The target was a DUF427 domain-containing protein.

Target sequence: MKAIWNNTIIADSNDIVEVEGNAYFPASAVKQEYLVESPTTSTCPWKGTARYYSLQVEGAENKDAAWYYPEPSQEAASIRGRVAFWKGVEIKE

Starting antibody Fv, numbered sequentially along each chain: VH: QVQLVQSGAEVKKPGASVKVSCKASGYTFTDYHMHWVRQAPGQGLEWMGYIYPGSGAAKYNEKFKGKATMTSDTSASTAYMELSSLRSDDTAVYYCARSLPDLSSAFGYWGQGTTVTVSS VL: DIVMTQSPSTLSASVGDRVTITCKASQSILTVLAWYQQKPGKAPKLLISDASSLESGVPSRFSGSGSGTEFTLTISSLQPDDFATYFCQQYLKSPFTFGQGTKLEIK

Modelled complex:
Amino acid sequence: MKAIWNNTIIADSNDIVEVEGNAYFPASAVKQEYLVESPTTSTCPWKGTARYYSLQVEGAENKDAAWYYPEPSQEAASIRGRVAFWKGVEIKE
Amino acid sequence: QVQLVQSGAEVKKPGASVKVSCKASGYTFTDYHMHWVRQAPGQGLEWMGYIYPGSGAAKYNEKFKGKATMTSDTSASTAYMELSSLRSDDTAVYYCARSLPDLSSAFGYWGQGTTVTVSS
Amino acid sequence: DIVMTQSPSTLSASVGDRVTITCKASQSILTVLAWYQQKPGKAPKLLISDASSLESGVPSRFSGSGSGTEFTLTISSLQPDDFATYFCQQYLKSPFTFGQGTKLEIK
Repeated sequence: MKAIWNNTIIADSNDIVEVEGNAYFPASAVKQEYLVESPTTSTCPWKGTARYYSLQVEGAENKDAAWYYPEPSQEAASIRGRVAFWKGVEIKE
Repeated sequence: QVQLVQSGAEVKKPGASVKVSCKASGYTFTDYHMHWVRQAPGQGLEWMGYIYPGSGAAKYNEKFKGKATMTSDTSASTAYMELSSLRSDDTAVYYCARSLPDLSSAFGYWGQGTTVTVSS
Repeated sequence: DIVMTQSPSTLSASVGDRVTITCKASQSILTVLAWYQQKPGKAPKLLISDASSLESGVPSRFSGSGSGTEFTLTISSLQPDDFATYFCQQYLKSPFTFGQGTKLEIK
């Protein structure tokens, strides 16, 4: 499974956890050169607090297009540190 | 304000096809999945699948593979669902819906519904 | 698929009553459950997400509780406007599934 944005593979793995219709990639499968730290956070009552990355590819930026849970609840332990994508990032088999 | 406005009611004969539209406004259309939900007379709500307008990729409930085709036109901020080889049991109201933005999974925004009637 | 079962199928009550609708999941869905209100000829309206989170603009007489496999929607003081059909929905795992509905009739 691949995460693609701006004609560029951002992540590629067959080790996916699916939660709430979102594909969660292993952090090691995400190409770090495209990630930019973001101060944005959000809180899910059952998963915990999400942190975000922006994507930067060839001078283009997609703000807060990736999220992860560094310290998820016990119920969401399976997605700890995994990265999911939205905001125009394609998920392709 | 998020709004989803669907195309009008359709009456079709068995074997025909129908294409329902859902025009989105008040948010960035390519940022969110657009879901489709059907409600047959005397039955509950059924999730049919979603389209991701940013890429045109779709995920279907297995029950509706081969029956439904989900597409989008990003320049018109419009999602489409086509039903093929219509049968009388395809008679239902079809809704488009969008989830909440905060990684919550509830459908916070709904179109008004499109009634498709298939009469033999 | 995760099967959602509501009870009762039909509920009759008077204005001012406290009413409770129950939703059971065939397996744990944690708290990943929504409640919807649907009036005849209209789209469903989201009342509660995440089992207990009240949506903006929804009257405070509505509340939700539960986790795992058993959930309740409560209306603390029934109003005439609350005549509708109510659906629960799990959104933890696809296919996302709904309860069969509870029709609330106001006497």

All structures were computed, and each mutation's effect was inferred from the predicted interface rather than measured.

## Mutant 1: VH Y52I/S99K

In the starting design, the first template, VH Y52 in CDR-H2 lay against target G88, V89 and E90 and hydrogen-bonded to the backbone of the first two. VH S99 in CDR-H3 had no consistent partner. With Y52I/S99K the modelled interaction got stronger, and this mutant became the template. VH I52 only grazed target V89 and I91, and VH K99 made no lasting contact, so the contacts did not explain the gain.

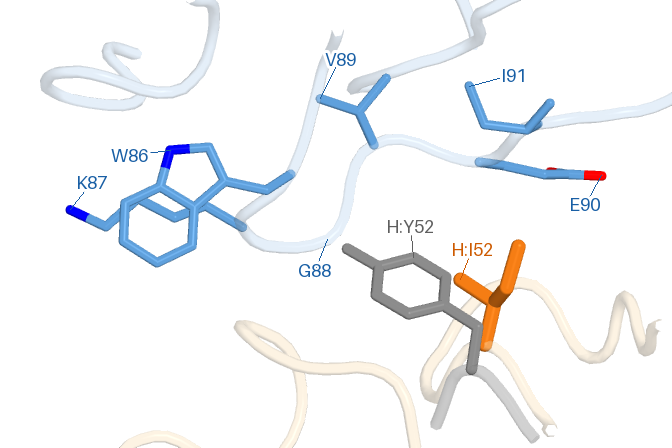
VH Y52I near target W86 through I91, with the old side chain gray, the new one orange and target residues blue. The close-ups each come from a single predicted structure, whose polar contacts are dashed; a bond that most other predictions lack is treated as absent in the text.

## Mutant 2: VL S94W

VL S94 in CDR-L3 hydrogen-bonded to target E18. S94W was expected to hurt and was dropped. The tryptophan rested on target E18 and G21 without that bond, while VH S105 lost contact with target E20. A small hydroxyl probably suited the carboxylate better than a bulky ring did.

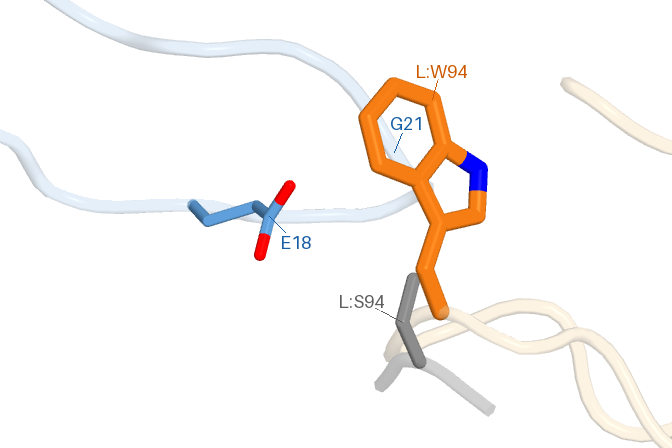
VL S94W beside target E18 and G21.

## Mutant 3: VL L30R

L30R replaced a CDR-L1 leucine that leaned on target W46 and E75. The modelled interaction weakened, and leucine stayed. Arginine hydrogen-bonded to the E75 backbone but left W46. Losing nonpolar contact with that indole may have outweighed both this bond and new contacts from VH K99 and L103.

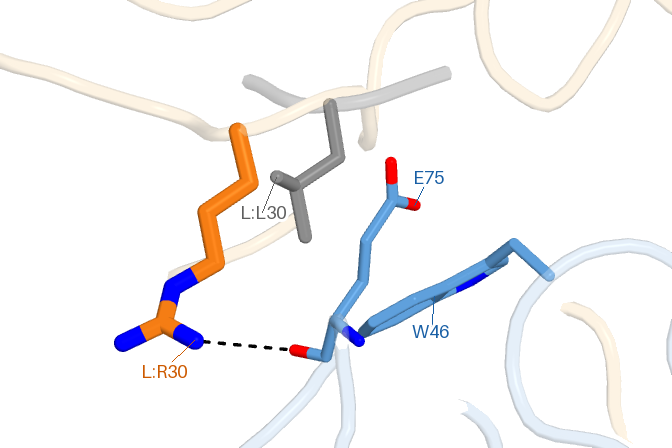
VL L30R with target W46 and E75.

## Mutant 4: VH K59R

VH K59 in CDR-H2 formed a salt bridge with target E18. K59R left the predicted strength about the same and was not adopted. Arginine merely brushed target I91, and E18 lost both the bridge and its bond to VL S94. These polar links appeared dispensable here, although the contacts revealed no clear compensation.

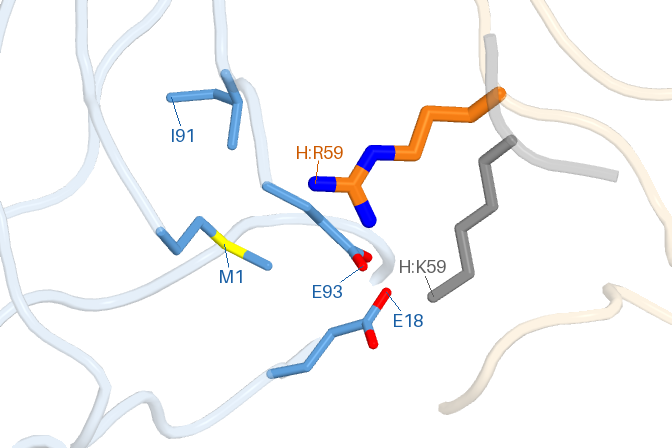
VH K59R among target M1, E18, I91 and E93.

## Mutant 5: VH Y50P/VL V32L

VH Y50P changed a CDR-H2 tyrosine that skimmed target G21, and VL V32L lengthened a CDR-L1 valine seated against target E20 and W46. The pair was expected to hurt greatly and was discarded. The antibody could no longer be placed reliably. Proline may have distorted the backbone, or leucine crowded a snug site, but their effects could not be separated.

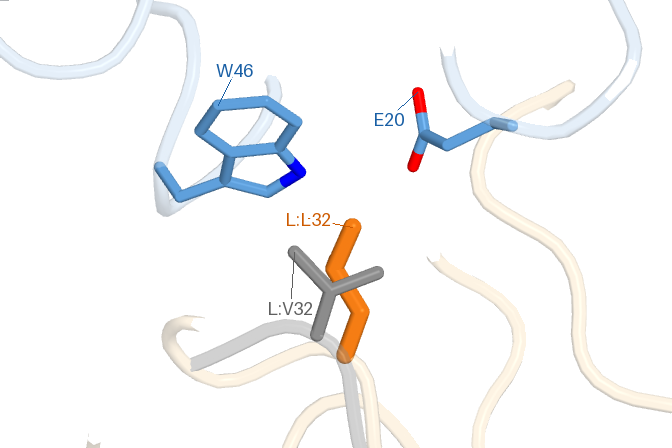
VL V32L next to target E20 and W46.

## Mutant 6: VH Y50N

Y50N altered the same VH tyrosine, with its marginal contact to target G21. The modelled interaction was essentially unchanged, and the template stood. Asparagine found no regular partner. VH S105 and VL Y91 withdrew from target E20, while VH L103 gained target Y52 and W86, shifts that may have balanced out.

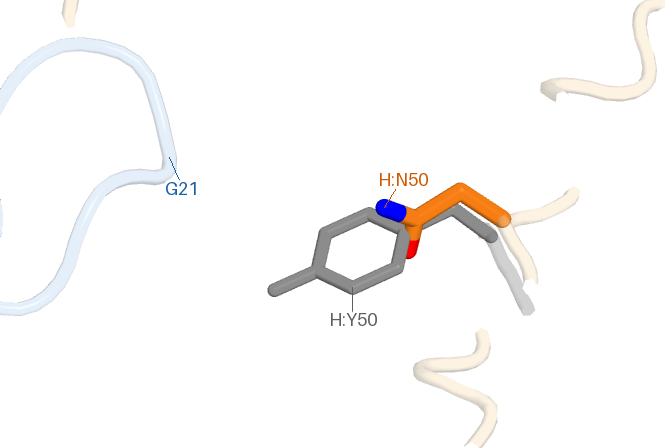
VH Y50N near target G21.

## Mutant 7: VH L103N

VH L103 in CDR-H3 rested against target W67. L103N was expected neither to help nor to hurt, and leucine was retained. Asparagine hydrogen-bonded to target S42, Y52 and Y69. This patch offered both rings and hydroxyls, so polar bonds plausibly made up for lost hydrophobic contact.

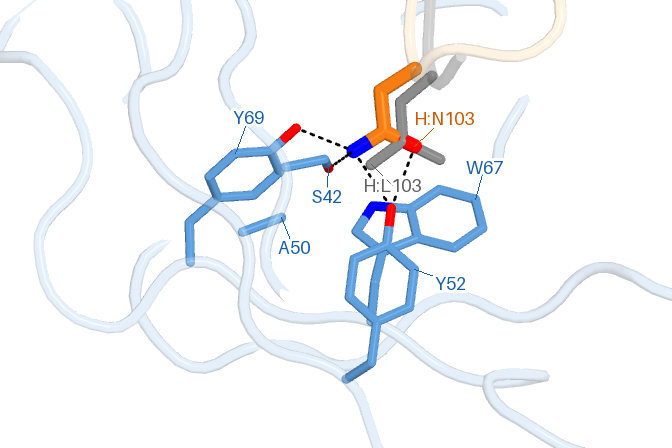
VH L103N among target S42, A50, Y52, W67 and Y69.

## Mutant 8: VL L30Y/V32L

L30Y/V32L enlarged two VL side chains that shared target W46, the first also touching target E75 and the second target E20. The modelled interaction became far weaker, and neither mutation was kept. No dependable binding orientation emerged. V32L had now appeared in two large losses, suggesting crowding, though it was never tested alone.

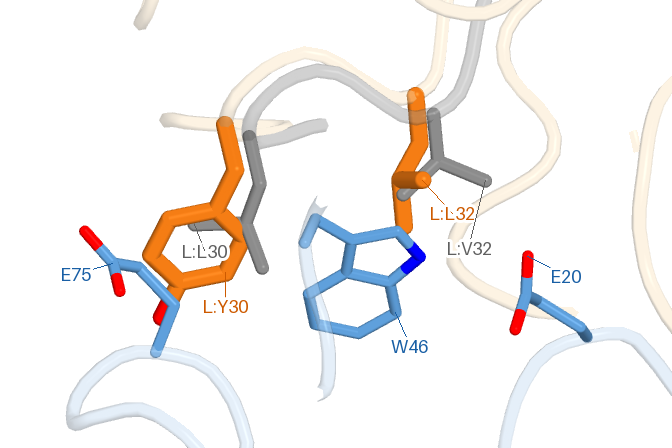
VL L30Y/V32L with target E20, W46 and E75.

## Mutant 9: VH K99N/VL T31R

VH K99 had no stable target contact, and VL T31 in CDR-L1 only grazed target W46. Together, K99N/T31R were expected to help, and both entered the template. VL R31 lay along W46 and formed a salt bridge with target E75, while VH N99 remained unengaged. VL D50 also gained contact with W46, and VH L103 with target W86. Arginine can suit an indole beside an acid, but the change at VH 99 may also have contributed.

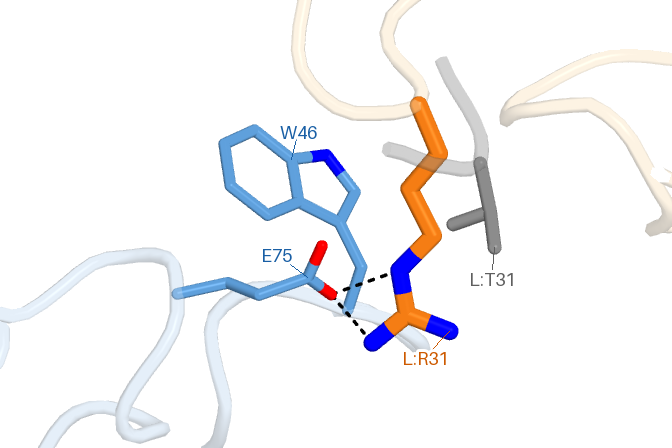
VL T31R beside target W46 and E75.

## Mutant 10: VH P101R

P101R replaced a CDR-H3 proline that had no persistent target contact. It strengthened the modelled interaction and was carried forward. Arginine itself scarcely reached target W86, but VH D102 settled against that ring, VH S104 hydrogen-bonded to target N22, and VL L92 regained target W46. Lost were the VL R31 salt bridge, VH L103's contact with target W67, and VH S105's bond to the target E20 backbone. Removing proline's constraint may have let the loop fit better overall.

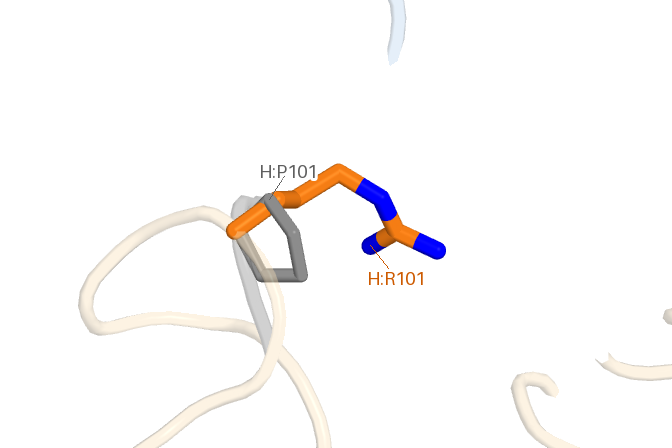
VH P101R, with no target residue near enough to be drawn.

## Mutant 11: VH K59R/VL Y91T

VH K59R again changed the lysine paired with target E18, while VL Y91T removed a CDR-L3 ring that lightly touched target E20. A much weaker modelled interaction followed, and the template was kept. Arginine preserved the salt bridge and threonine skimmed target E20 and G21, but VH S104 lost target E20 and N22. Since K59R alone had been neutral on an earlier template, Y91T was the likelier cause, perhaps because the ring supported CDR-H3.

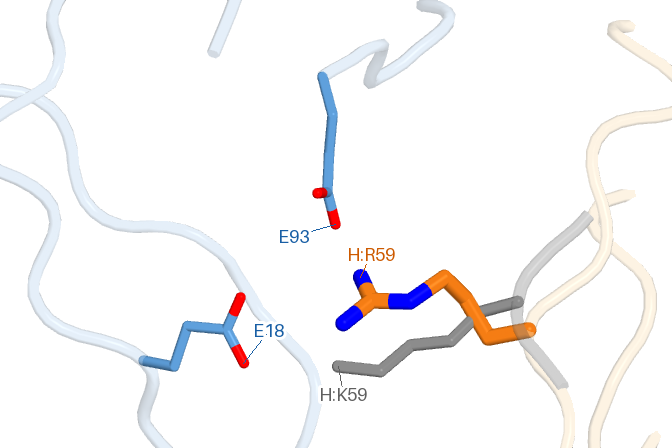
VH K59R with target E18 and E93.

## Mutant 12: VH D31S/D102L

VH D31 in CDR-H1 lay against target K87 and shared a backbone hydrogen bond with it, while VH D102 touched target W86. D31S/D102L was expected to hurt badly and was set aside. Leucine still met W86, but serine left K87 and only brushed W86. VH T30 lost its backbone bond to target G88, VH Y32 left W86, and VH L103 lost a bond to target N22. Either mutation might have unseated CDR-H1.

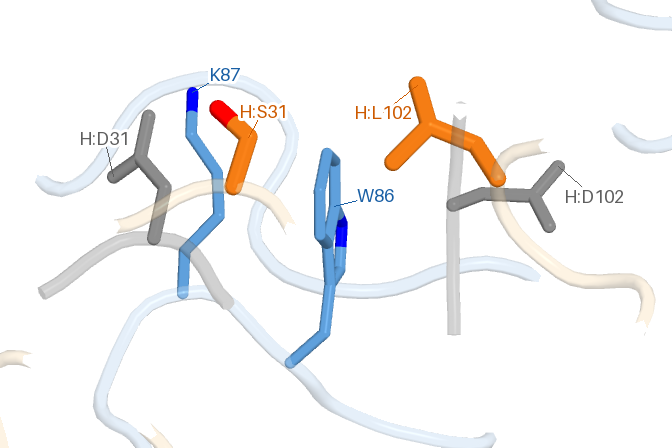
VH D31S/D102L near target W86 and K87.

## Mutant 13: VL L30F/S94N

VL L30 contacted target W46 and E75, and VL S94 bonded to target E18. Under L30F/S94N the modelled interaction got weaker, so neither was adopted. Phenylalanine kept both partners, but asparagine lost the bond and only grazed target E18 and G21. VL F96 left G21, and VH D31 lost its backbone bond to target K87. As with the earlier single mutations at these positions, larger side chains may have fitted less well.

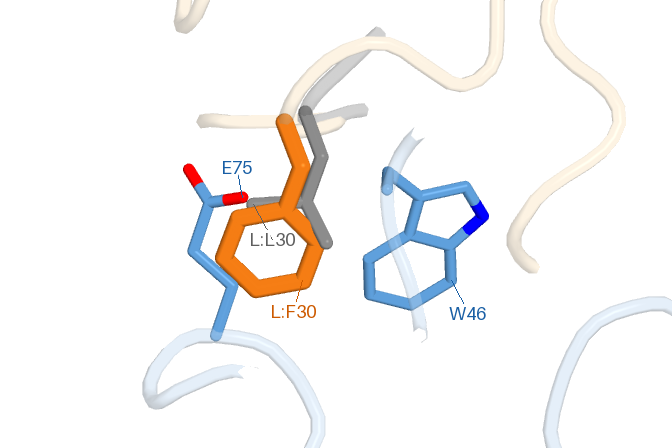
VL L30F against target W46 and E75.

## Mutant 14: VH S55N/A57R

S55N/A57R enlarged two small CDR-H2 residues that sat against target E90. This weakened the modelled interaction sharply, and the template remained. Asparagine stayed on E90, whereas arginine lay against target K92, and the backbone bond from VH D31 to target K87 disappeared. Added bulk, or repulsion between arginine and lysine, may have displaced VH.

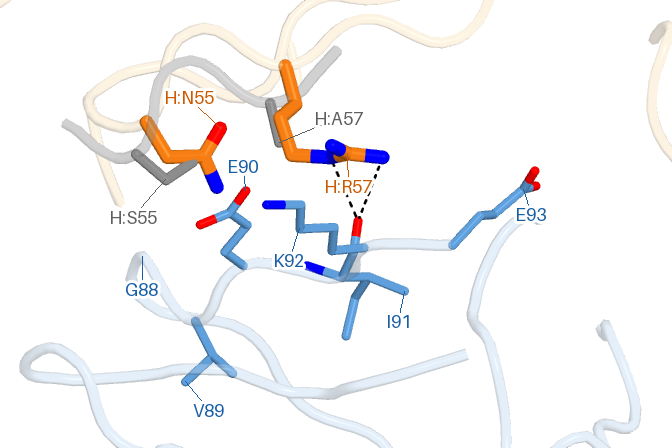
VH S55N/A57R alongside target G88 through E93.

## Mutant 15: VH Y32F/VL V32F

VH Y32 in CDR-H1 rested on target W86, and VL V32 on target E20 and W46. Changing both to phenylalanine was expected to hurt severely, and the mutant was discarded. Its position on the target was too uncertain to assign contacts. Crowding at VL 32 would fit both V32L mutants, although losing the tyrosine hydroxyl could also have mattered.

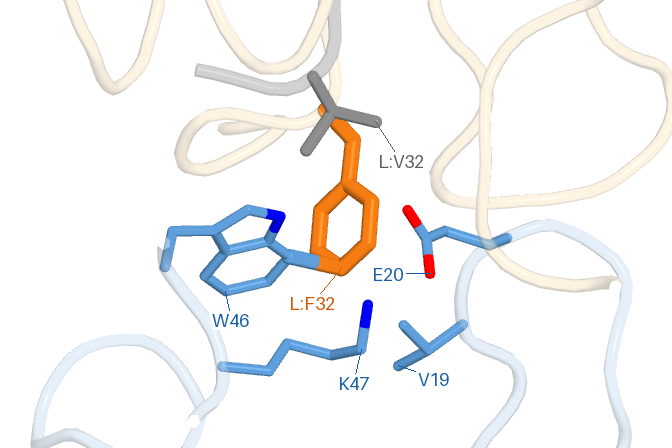
VL V32F among target V19, E20, W46 and K47.

## The best design and what the predictions favored

Mutant 10 was the best design, with a modelled interaction far stronger than that of the starting antibody. It carried VH Y52I/S99N/P101R and VL T31R.

Final sequence: VH: QVQLVQSGAEVKKPGASVKVSCKASGYTFTDYHMHWVRQAPGQGLEWMGYIIPGSGAAKYNEKFKGKATMTSDTSASTAYMELSSLRSDDTAVYYCARNLRDLSSAFGYWGQGTTVTVSS VL: DIVMTQSPSTLSASVGDRVTITCKASQSILRVLAWYQQKPGKAPKLLISDASSLESGVPSRFSGSGSGTEFTLTISSLQPDDFATYFCQQYLKSPFTFGQGTKLEIK

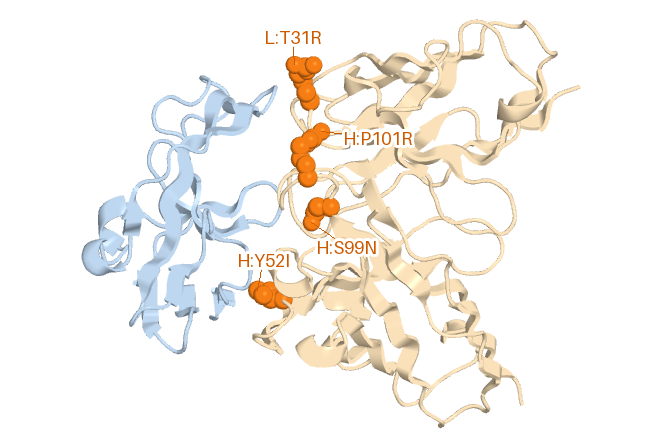
The final complex, with the target pale blue, the antibody pale orange and side chains that differ from the start as orange spheres.

The predictions favored a binder that covered target W46 and W86 and made polar contacts along target E18 to N22. At W46 they preferred aliphatic side chains, leucine at VL 30 and compact valine at VL 32. Arginine at VL 31 belonged to a favorable pair, although its salt bridge did not persist. W86 was covered by VH Y32, D102 and L103, while VH T30 and D31 bonded backbone to backbone with target G88 and K87. Nearby, VH I52 met G88, and the small VH S55 and A57 fitted against target E90.

Target E18 paired with a positive charge at VH 59 and a small hydroxyl at VL 94. VL L92 and F96 held target E20, and VH S104 reached target N22 once arginine replaced proline at VH 101. Asparagine was tolerated at VH 50 and 103 on an earlier template.

The predictions disfavored bulkier residues at VL 30 and 94. The largest losses came with enlarging VL 32, shrinking VL 91, enlarging VH 55 and 57, or replacing the aspartates at VH 31 and 102. All of those were double mutants, so the case against any single change remained an inference.